# Changing a minibinder, step by step, against a sigma factor domain protein

The target is the RNA polymerase sigma factor 70 region 4 type 2 domain-containing protein from Uabimicrobium amorphum.

Target sequence: MKLYKSCSELTVQLIEYIKENPHTIDHMNDFLSRYQDAVFNFVRLSIGHYHDSLELTNKVLLTLSVKVKQIETPKKFNYLAIKIIKGEISNYWRTKKAKKRAIVQHKSESEAFAEQMLVNDHRASELFESLLIREVIEEMDDPHIRDIFLLKYRDGKNVSFIANELNISRYQVNKSLEVLHNELKKCIGE

Starting binder: MEKWLLVLFEFPDKLWLVRFTDSEDPDKSQASVAYQDKNGKIKTKSAPLNGNRARITIKDGDEEYEIEISVKDGKIRVSVLRKKSRDKD

Every structure and every verdict on binding here comes from computation, not measurement.

## Step 1: Arg19Thr

True or false: with Arg19Thr, the binder no longer binds as well as the starting design. False; it is predicted to bind better and becomes the incumbent, the best design so far.

On the binder's second strand, arginine hydrogen-bonds to the target's Gln36 and Leu54 backbone and touches Asn58 and Leu61. Threonine keeps only Asn58, while binder Trp4 settles against target Gln36 and Thr57. Perhaps the shorter side chain relieves crowding.

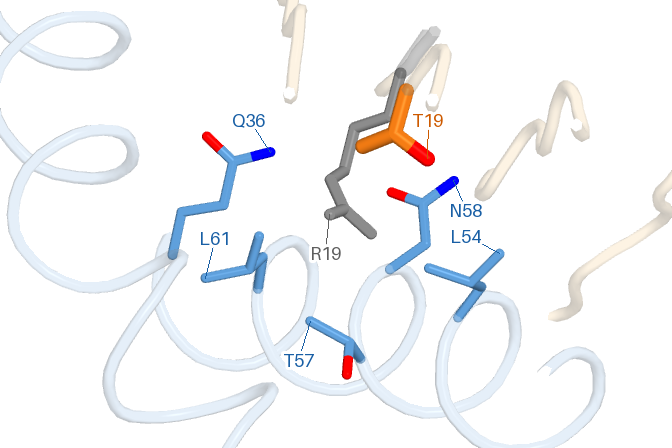
Arg19Thr, old side chain gray and new orange, with target Gln36, Leu54 and Asn58 in blue. These views use one predicted model apiece and draw its polar contacts as dashes; a bond that most other predictions lack is treated as absent in the text.

## Step 2: Lys28Asn

Should Lys28Asn be avoided? Yes, predicted binding drops.

This loop lysine lies against the target's Tyr50 and forms a salt bridge with Asp155. Asparagine, shorter and uncharged, turns to target His51 instead, apparently a poor exchange.

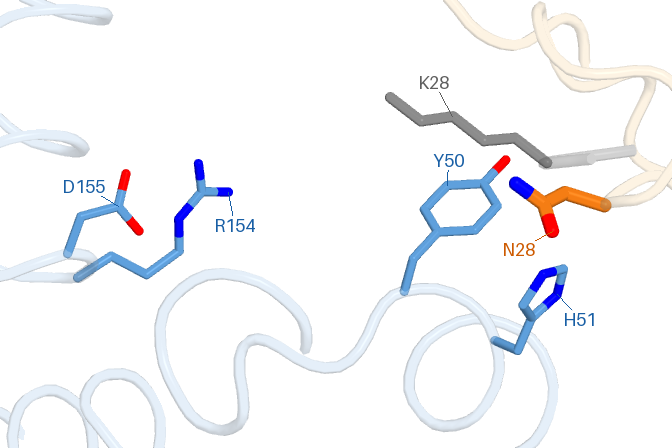
Lys28Asn with target Tyr50, His51 and Asp155.

## Step 3: Trp4Arg and Ile42Val

Do Trp4Arg and Ile42Val render the binder less effective? No, more effective in the model, and both are kept.

On the first strand, arginine gives up tryptophan's contacts with target Gln36, Leu54 and Thr57, but retains Phe40 and pairs with the negative Asp37. On the fourth, valine keeps target Lys59 and Leu62 and loses Thr63. The salt bridge plausibly helps, though neither change is tested alone.

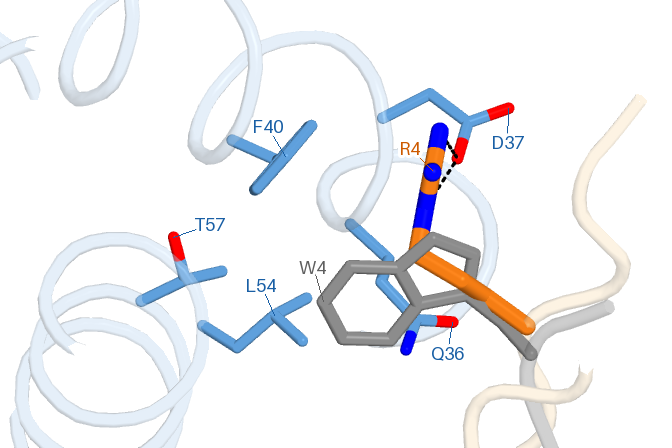
Trp4Arg with target Asp37 and Phe40.

## Step 4: Ala34Arg

Is there any binding benefit from Ala34Arg? None. It is a severe predicted liability, leaving no reliable bound arrangement.

This third-strand alanine sits against the target's Asn58 and Leu62, where a long, charged side chain probably cannot fit.

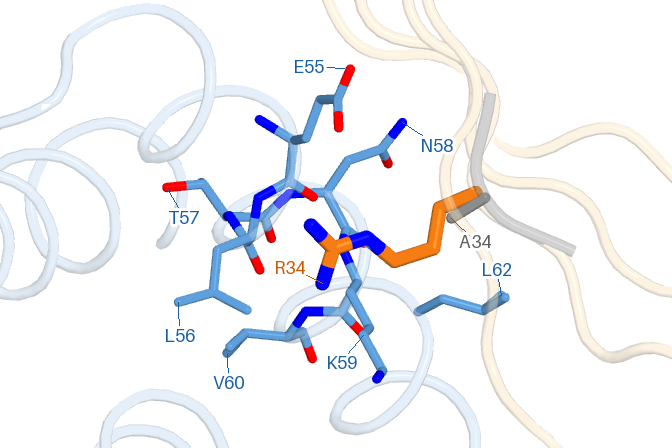
Ala34Arg laid onto the earlier pose, with target Asn58 and Leu62.

## Step 5: Leu8Asn and Phe9Met

How do Leu8Asn and Phe9Met alter the interaction? The computed interaction is diminished.

Binder Leu8 meets a hydrophobic patch of target Ile25, Met28 and Leu32. Polar asparagine loses Ile25 and likely suits the patch less. Position 9 makes no lasting target contact either way, but could affect the fold.

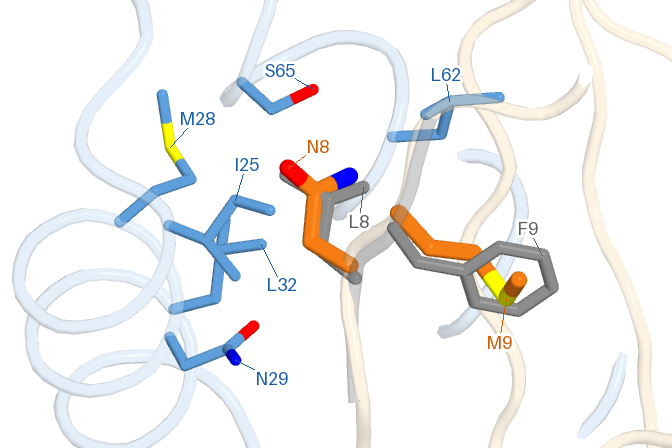
Leu8Asn and Phe9Met with target Ile25, Met28 and Leu32.

## Step 6: Leu6Phe

In what direction, if any, does Leu6Phe move binding? The prediction stays about level, so leucine remains.

The larger ring adds target Asn29 and Ser33 to leucine's Leu32 and Gln36. However, the binder shifts and its Leu8 and Lys28 lose backbone hydrogen bonds, possibly cancelling the gain.

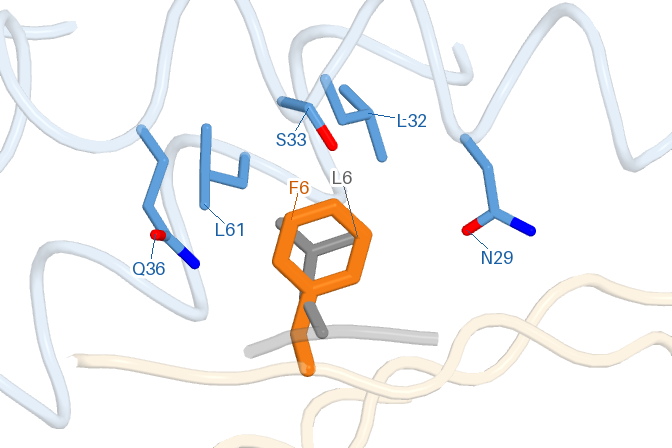
Leu6Phe with target Asn29, Leu32, Ser33 and Gln36.

## Step 7: Val33Ser

True or false: with Val33Ser, the binder falls behind the incumbent. True, it is expected to bind less well.

Either residue only grazes the target's Asn58, but the binder moves and its Ser32 loses a hydrogen bond to that residue. Valine favors strands, so it may be steadying its neighbors.

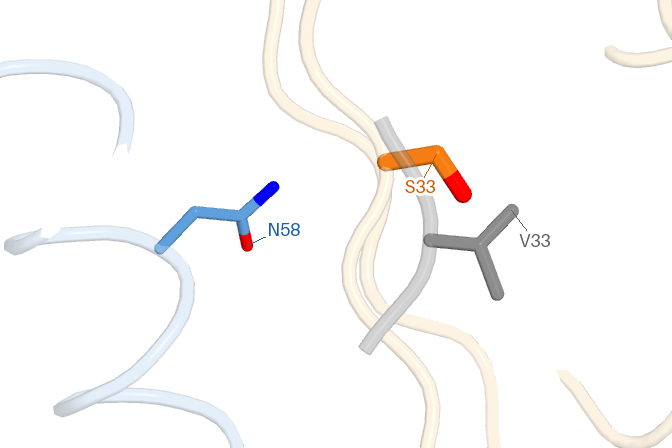
Val33Ser with target Asn58.

## Step 8: Arg4Ile and Leu6Pro

Should Arg4Ile with Leu6Pro be avoided? Yes, modelled binding drops steeply.

Isoleucine forfeits target Asp37 and Phe40, and proline loses Leu32. Lacking a backbone amide hydrogen, proline may also distort the first strand. Binder Glu2 and Lys28 both lose their hydrogen bonds to target Tyr50.

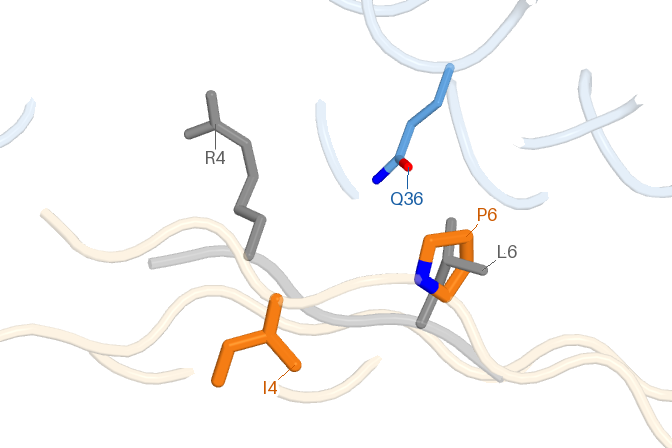
Arg4Ile and Leu6Pro with target Gln36, the old binder laid onto the new pose.

## Step 9: Val7Leu and Leu15Phe

Do Val7Leu and Leu15Phe make the binder less effective? No; it is predicted to be about equally effective, and the incumbent stays.

Position 7 only brushes target Asn29 either way. Phenylalanine firms up a faint contact with target Ile25, apparently too little to matter.

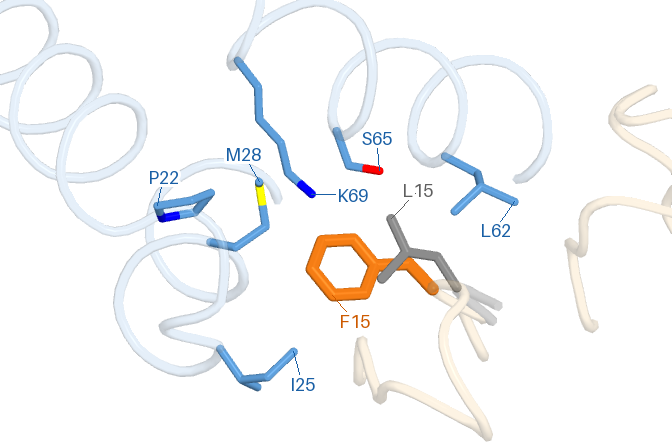
Leu15Phe with target Ile25, Leu62 and Ser65, the old binder laid onto the new pose.

## Step 10: Leu6Tyr and Ser32Val

Any benefit from Leu6Tyr and Ser32Val? Yes, a predicted benefit, and both carry forward.

Tyrosine keeps target Gln36 and trades Leu32 for Leu61. Valine gives up serine's side-chain hydrogen bond to target Asn58, keeps the backbone one, and nestles against Leu54, Glu55 and Asn58. As the binder shifts, its Leu8 and Leu15 reach target Ser65, and Leu15 also reaches Val66. Closer packing may explain the pair's gain.

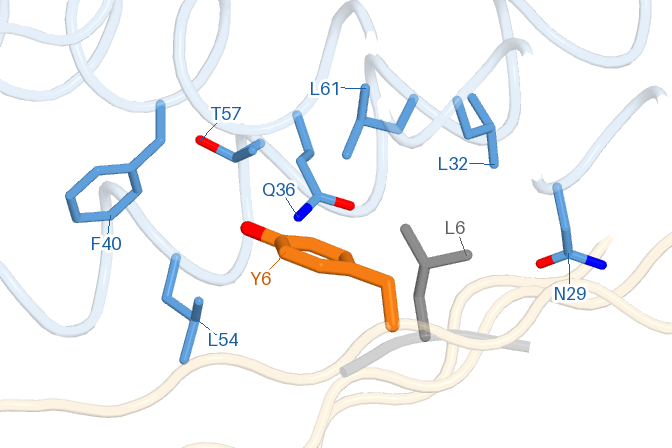
Leu6Tyr with target Leu32, Gln36 and Leu61.

## Step 11: Leu8Ile and Ser46Lys

How do Leu8Ile and Ser46Lys affect the interaction? It weakens in the model.

Isoleucine, branched nearer the backbone, loses target Ile25, Ser65 and the backbone hydrogen bond to Asn29. On the fourth strand, lysine replaces serine's hydrogen bond to target Glu55 with a salt bridge. The losses at position 8 seem the likelier cause.

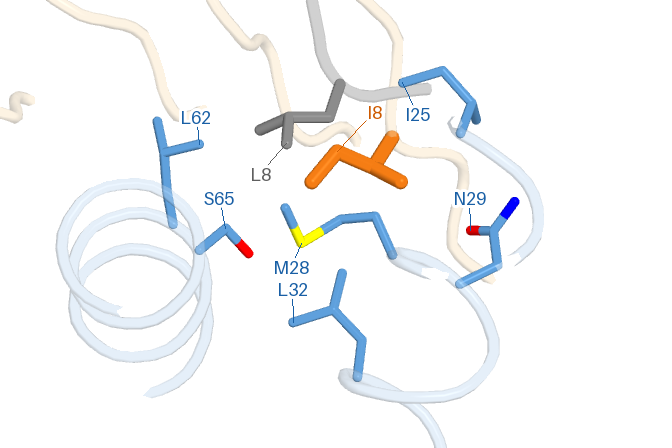
Leu8Ile with target Ile25, Asn29 and Ser65.

## Step 12: Gln30Ile

Which way does Gln30Ile move binding? Hardly at all in the prediction, so glutamine stays.

Both third-strand residues rest against the target's His51 and Leu54. Isoleucine drops the hydrogen bond to His51, which therefore looks dispensable.

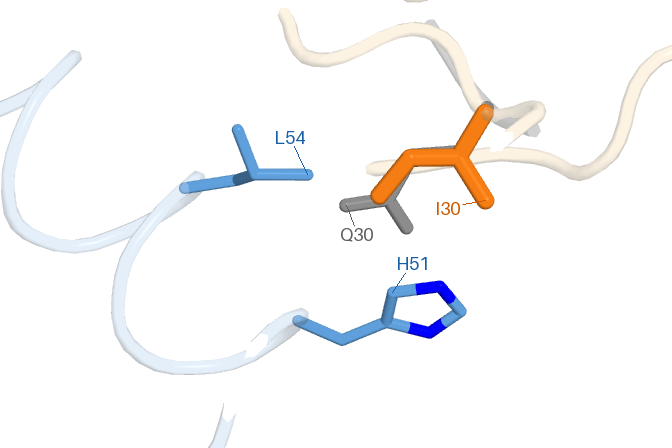
Gln30Ile with target His51 and Leu54.

## Step 13: Glu2Met and Leu8Phe

True or false: with Glu2Met and Leu8Phe, the binder no longer matches the incumbent. True, predicted binding is far weaker.

Methionine still touches target Tyr50 but loses glutamate's hydrogen bond. Phenylalanine keeps leucine's contacts and adds target Leu62, yet binder Tyr6 leaves target Leu61, and binder Leu15 leaves Ser65 and Val66. The ring may displace its neighbors, or the lost bond may matter.

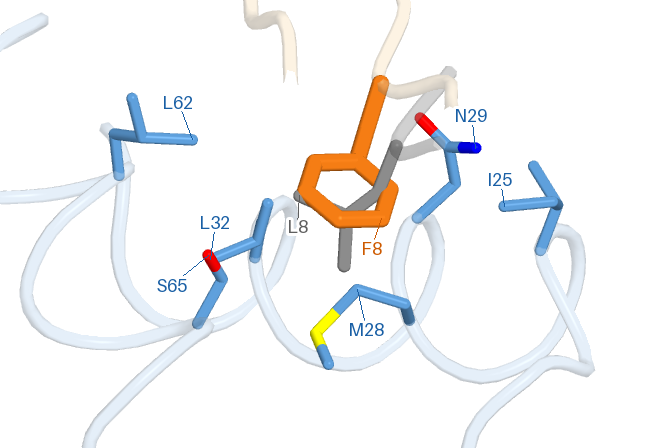
Leu8Phe with target Ile25, Met28, Leu32 and Leu62.

## Step 14: Leu8Ala and Val32Glu

Should Leu8Ala with Val32Glu be avoided? Yes, predicted binding collapses, with no trustworthy placement of the binder.

Alanine is probably too small to cover the target's Ile25, Met28 and Leu32, while glutamate would put a negative charge beside target Glu55. Either could be responsible.

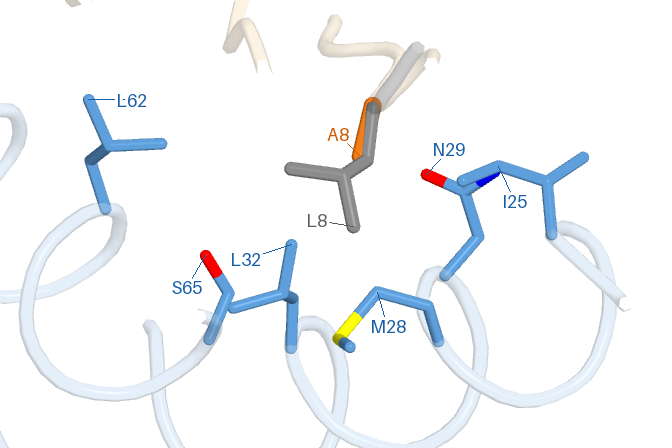
Leu8Ala with target Ile25, Met28 and Leu32.

## Step 15: Gln30Ile and Gln36Ile

Do Gln30Ile and Gln36Ile leave the binder less effective? Yes, far less in the model.

Gln30Ile alone is neutral, which implicates Gln36Ile or the combination. The binder's Gln36 only skims target Leu62 and Val66. Isoleucine presses against Leu62 and may dislodge nearby residues, since binder Leu8 and Leu15 lose target Ser65, and Leu15 loses Val66.

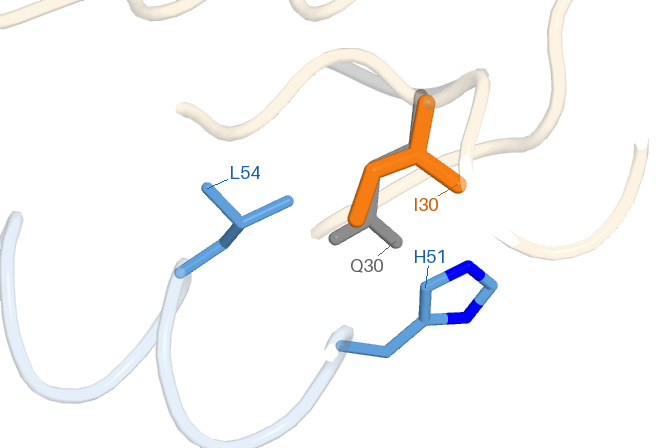
Gln30Ile with target His51 and Leu54.

## Step 16: Gln30Pro and Ala34Asn

Is anything gained from Gln30Pro and Ala34Asn? No. They are a major predicted liability, and no dependable complex emerges.

Proline could disrupt the third strand beside target His51 and Leu54. Asparagine, like arginine before it, may crowd target Asn58 and Leu62.

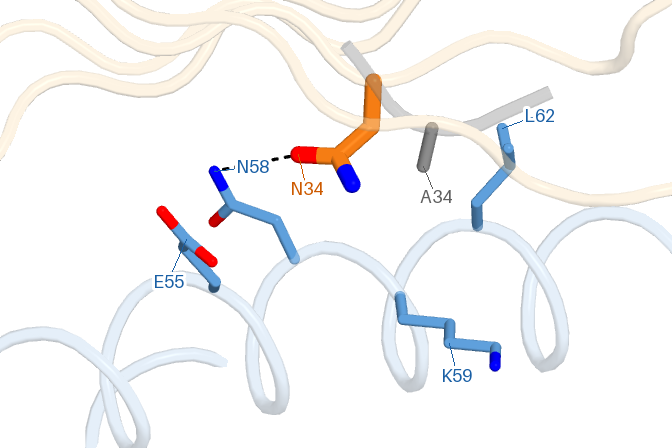
Ala34Asn with target Asn58 and Leu62.

## Step 17: Val7Lys and Thr21Ala

How do Val7Lys and Thr21Ala alter the interaction? The computed interaction is enhanced, and both are adopted.

Lysine, like valine, scarcely reaches target Asn29. On the second strand, alanine touches target Leu54 where threonine touched Tyr50. Binder Leu17 gains target Leu32, and binder Gln30 hydrogen-bonds to the backbone of target His51. This suggests a snugger fit, without showing which change provides it.

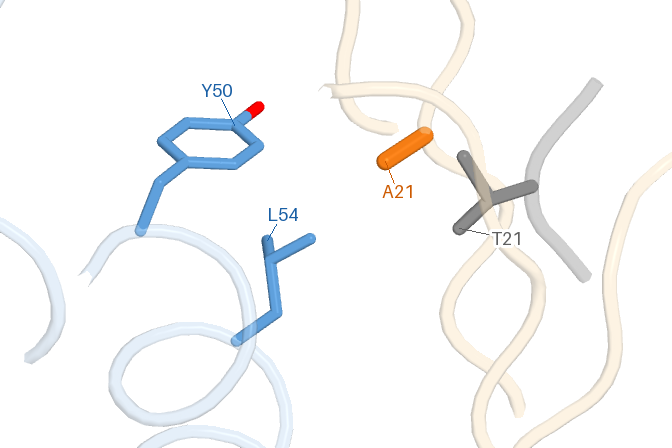
Thr21Ala with target Tyr50 and Leu54.

## Step 18: Tyr6Leu and Lys28Leu

In what direction do Tyr6Leu and Lys28Leu move binding? Downward, by prediction.

Leucine at 6 regains target Leu32 but loses Leu61, and binder Leu8 and Leu15 lose target Ser65, partly undoing step 10. Leucine at 28 keeps target Tyr50 but removes a positive charge. Either may contribute.

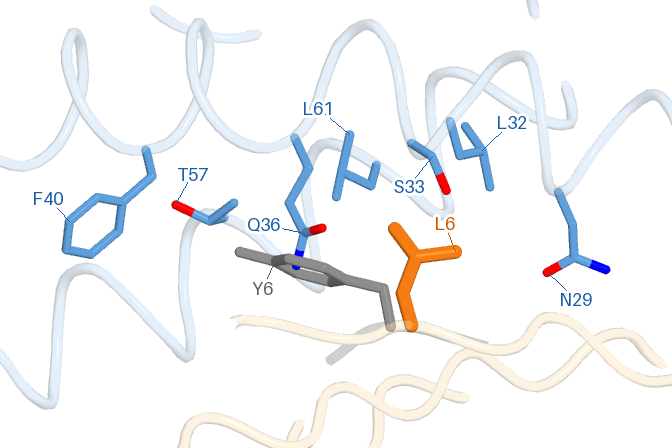
Tyr6Leu with target Leu32, Gln36 and Leu61.

## What this target wants

The best design comes from step 17 and is predicted to bind far better than the start. It carries Trp4Arg, Leu6Tyr, Val7Lys, Arg19Thr, Thr21Ala, Ser32Val and Ile42Val.

Final binder: MEKRLYKLFEFPDKLWLVTFADSEDPDKSQAVVAYQDKNGKVKTKSAPLNGNRARITIKDGDEEYEIEISVKDGKIRVSVLRKKSRDKD

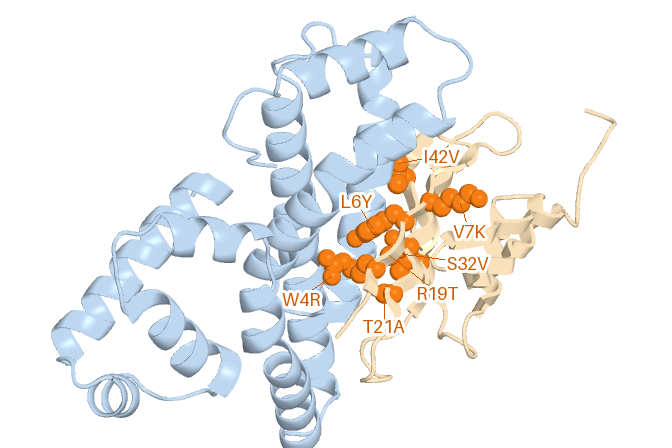
The final complex, target pale blue and binder pale orange, with side chains that differ from the start as orange spheres.

The predictions favor strands that lay medium-sized hydrophobic side chains against the target's helices. Binder Leu8, Leu15 and Leu17 cover target Ile25, Met28, Leu32, Leu61, Leu62 and Val66, with Tyr6 reaching Leu61 and Val32 reaching Leu54. Near target Leu54 and Asn58, compact residues are favored: binder Thr19, Ala21 and Ala34.

At the edges, favored designs place binder Arg4 by target Asp37, binder Glu2 and Lys28 by target Tyr50, and binder Ser46 by target Glu55. Position 30 accepts glutamine or isoleucine.

The predictions discourage larger residues at binder position 34, prolines in the strands, serine at 33, glutamate at 32 and isoleucine at 36. Every design replacing Leu8 also fares worse. Apart from Ala34Arg and Val33Ser, these warnings rest on paired changes and are less certain.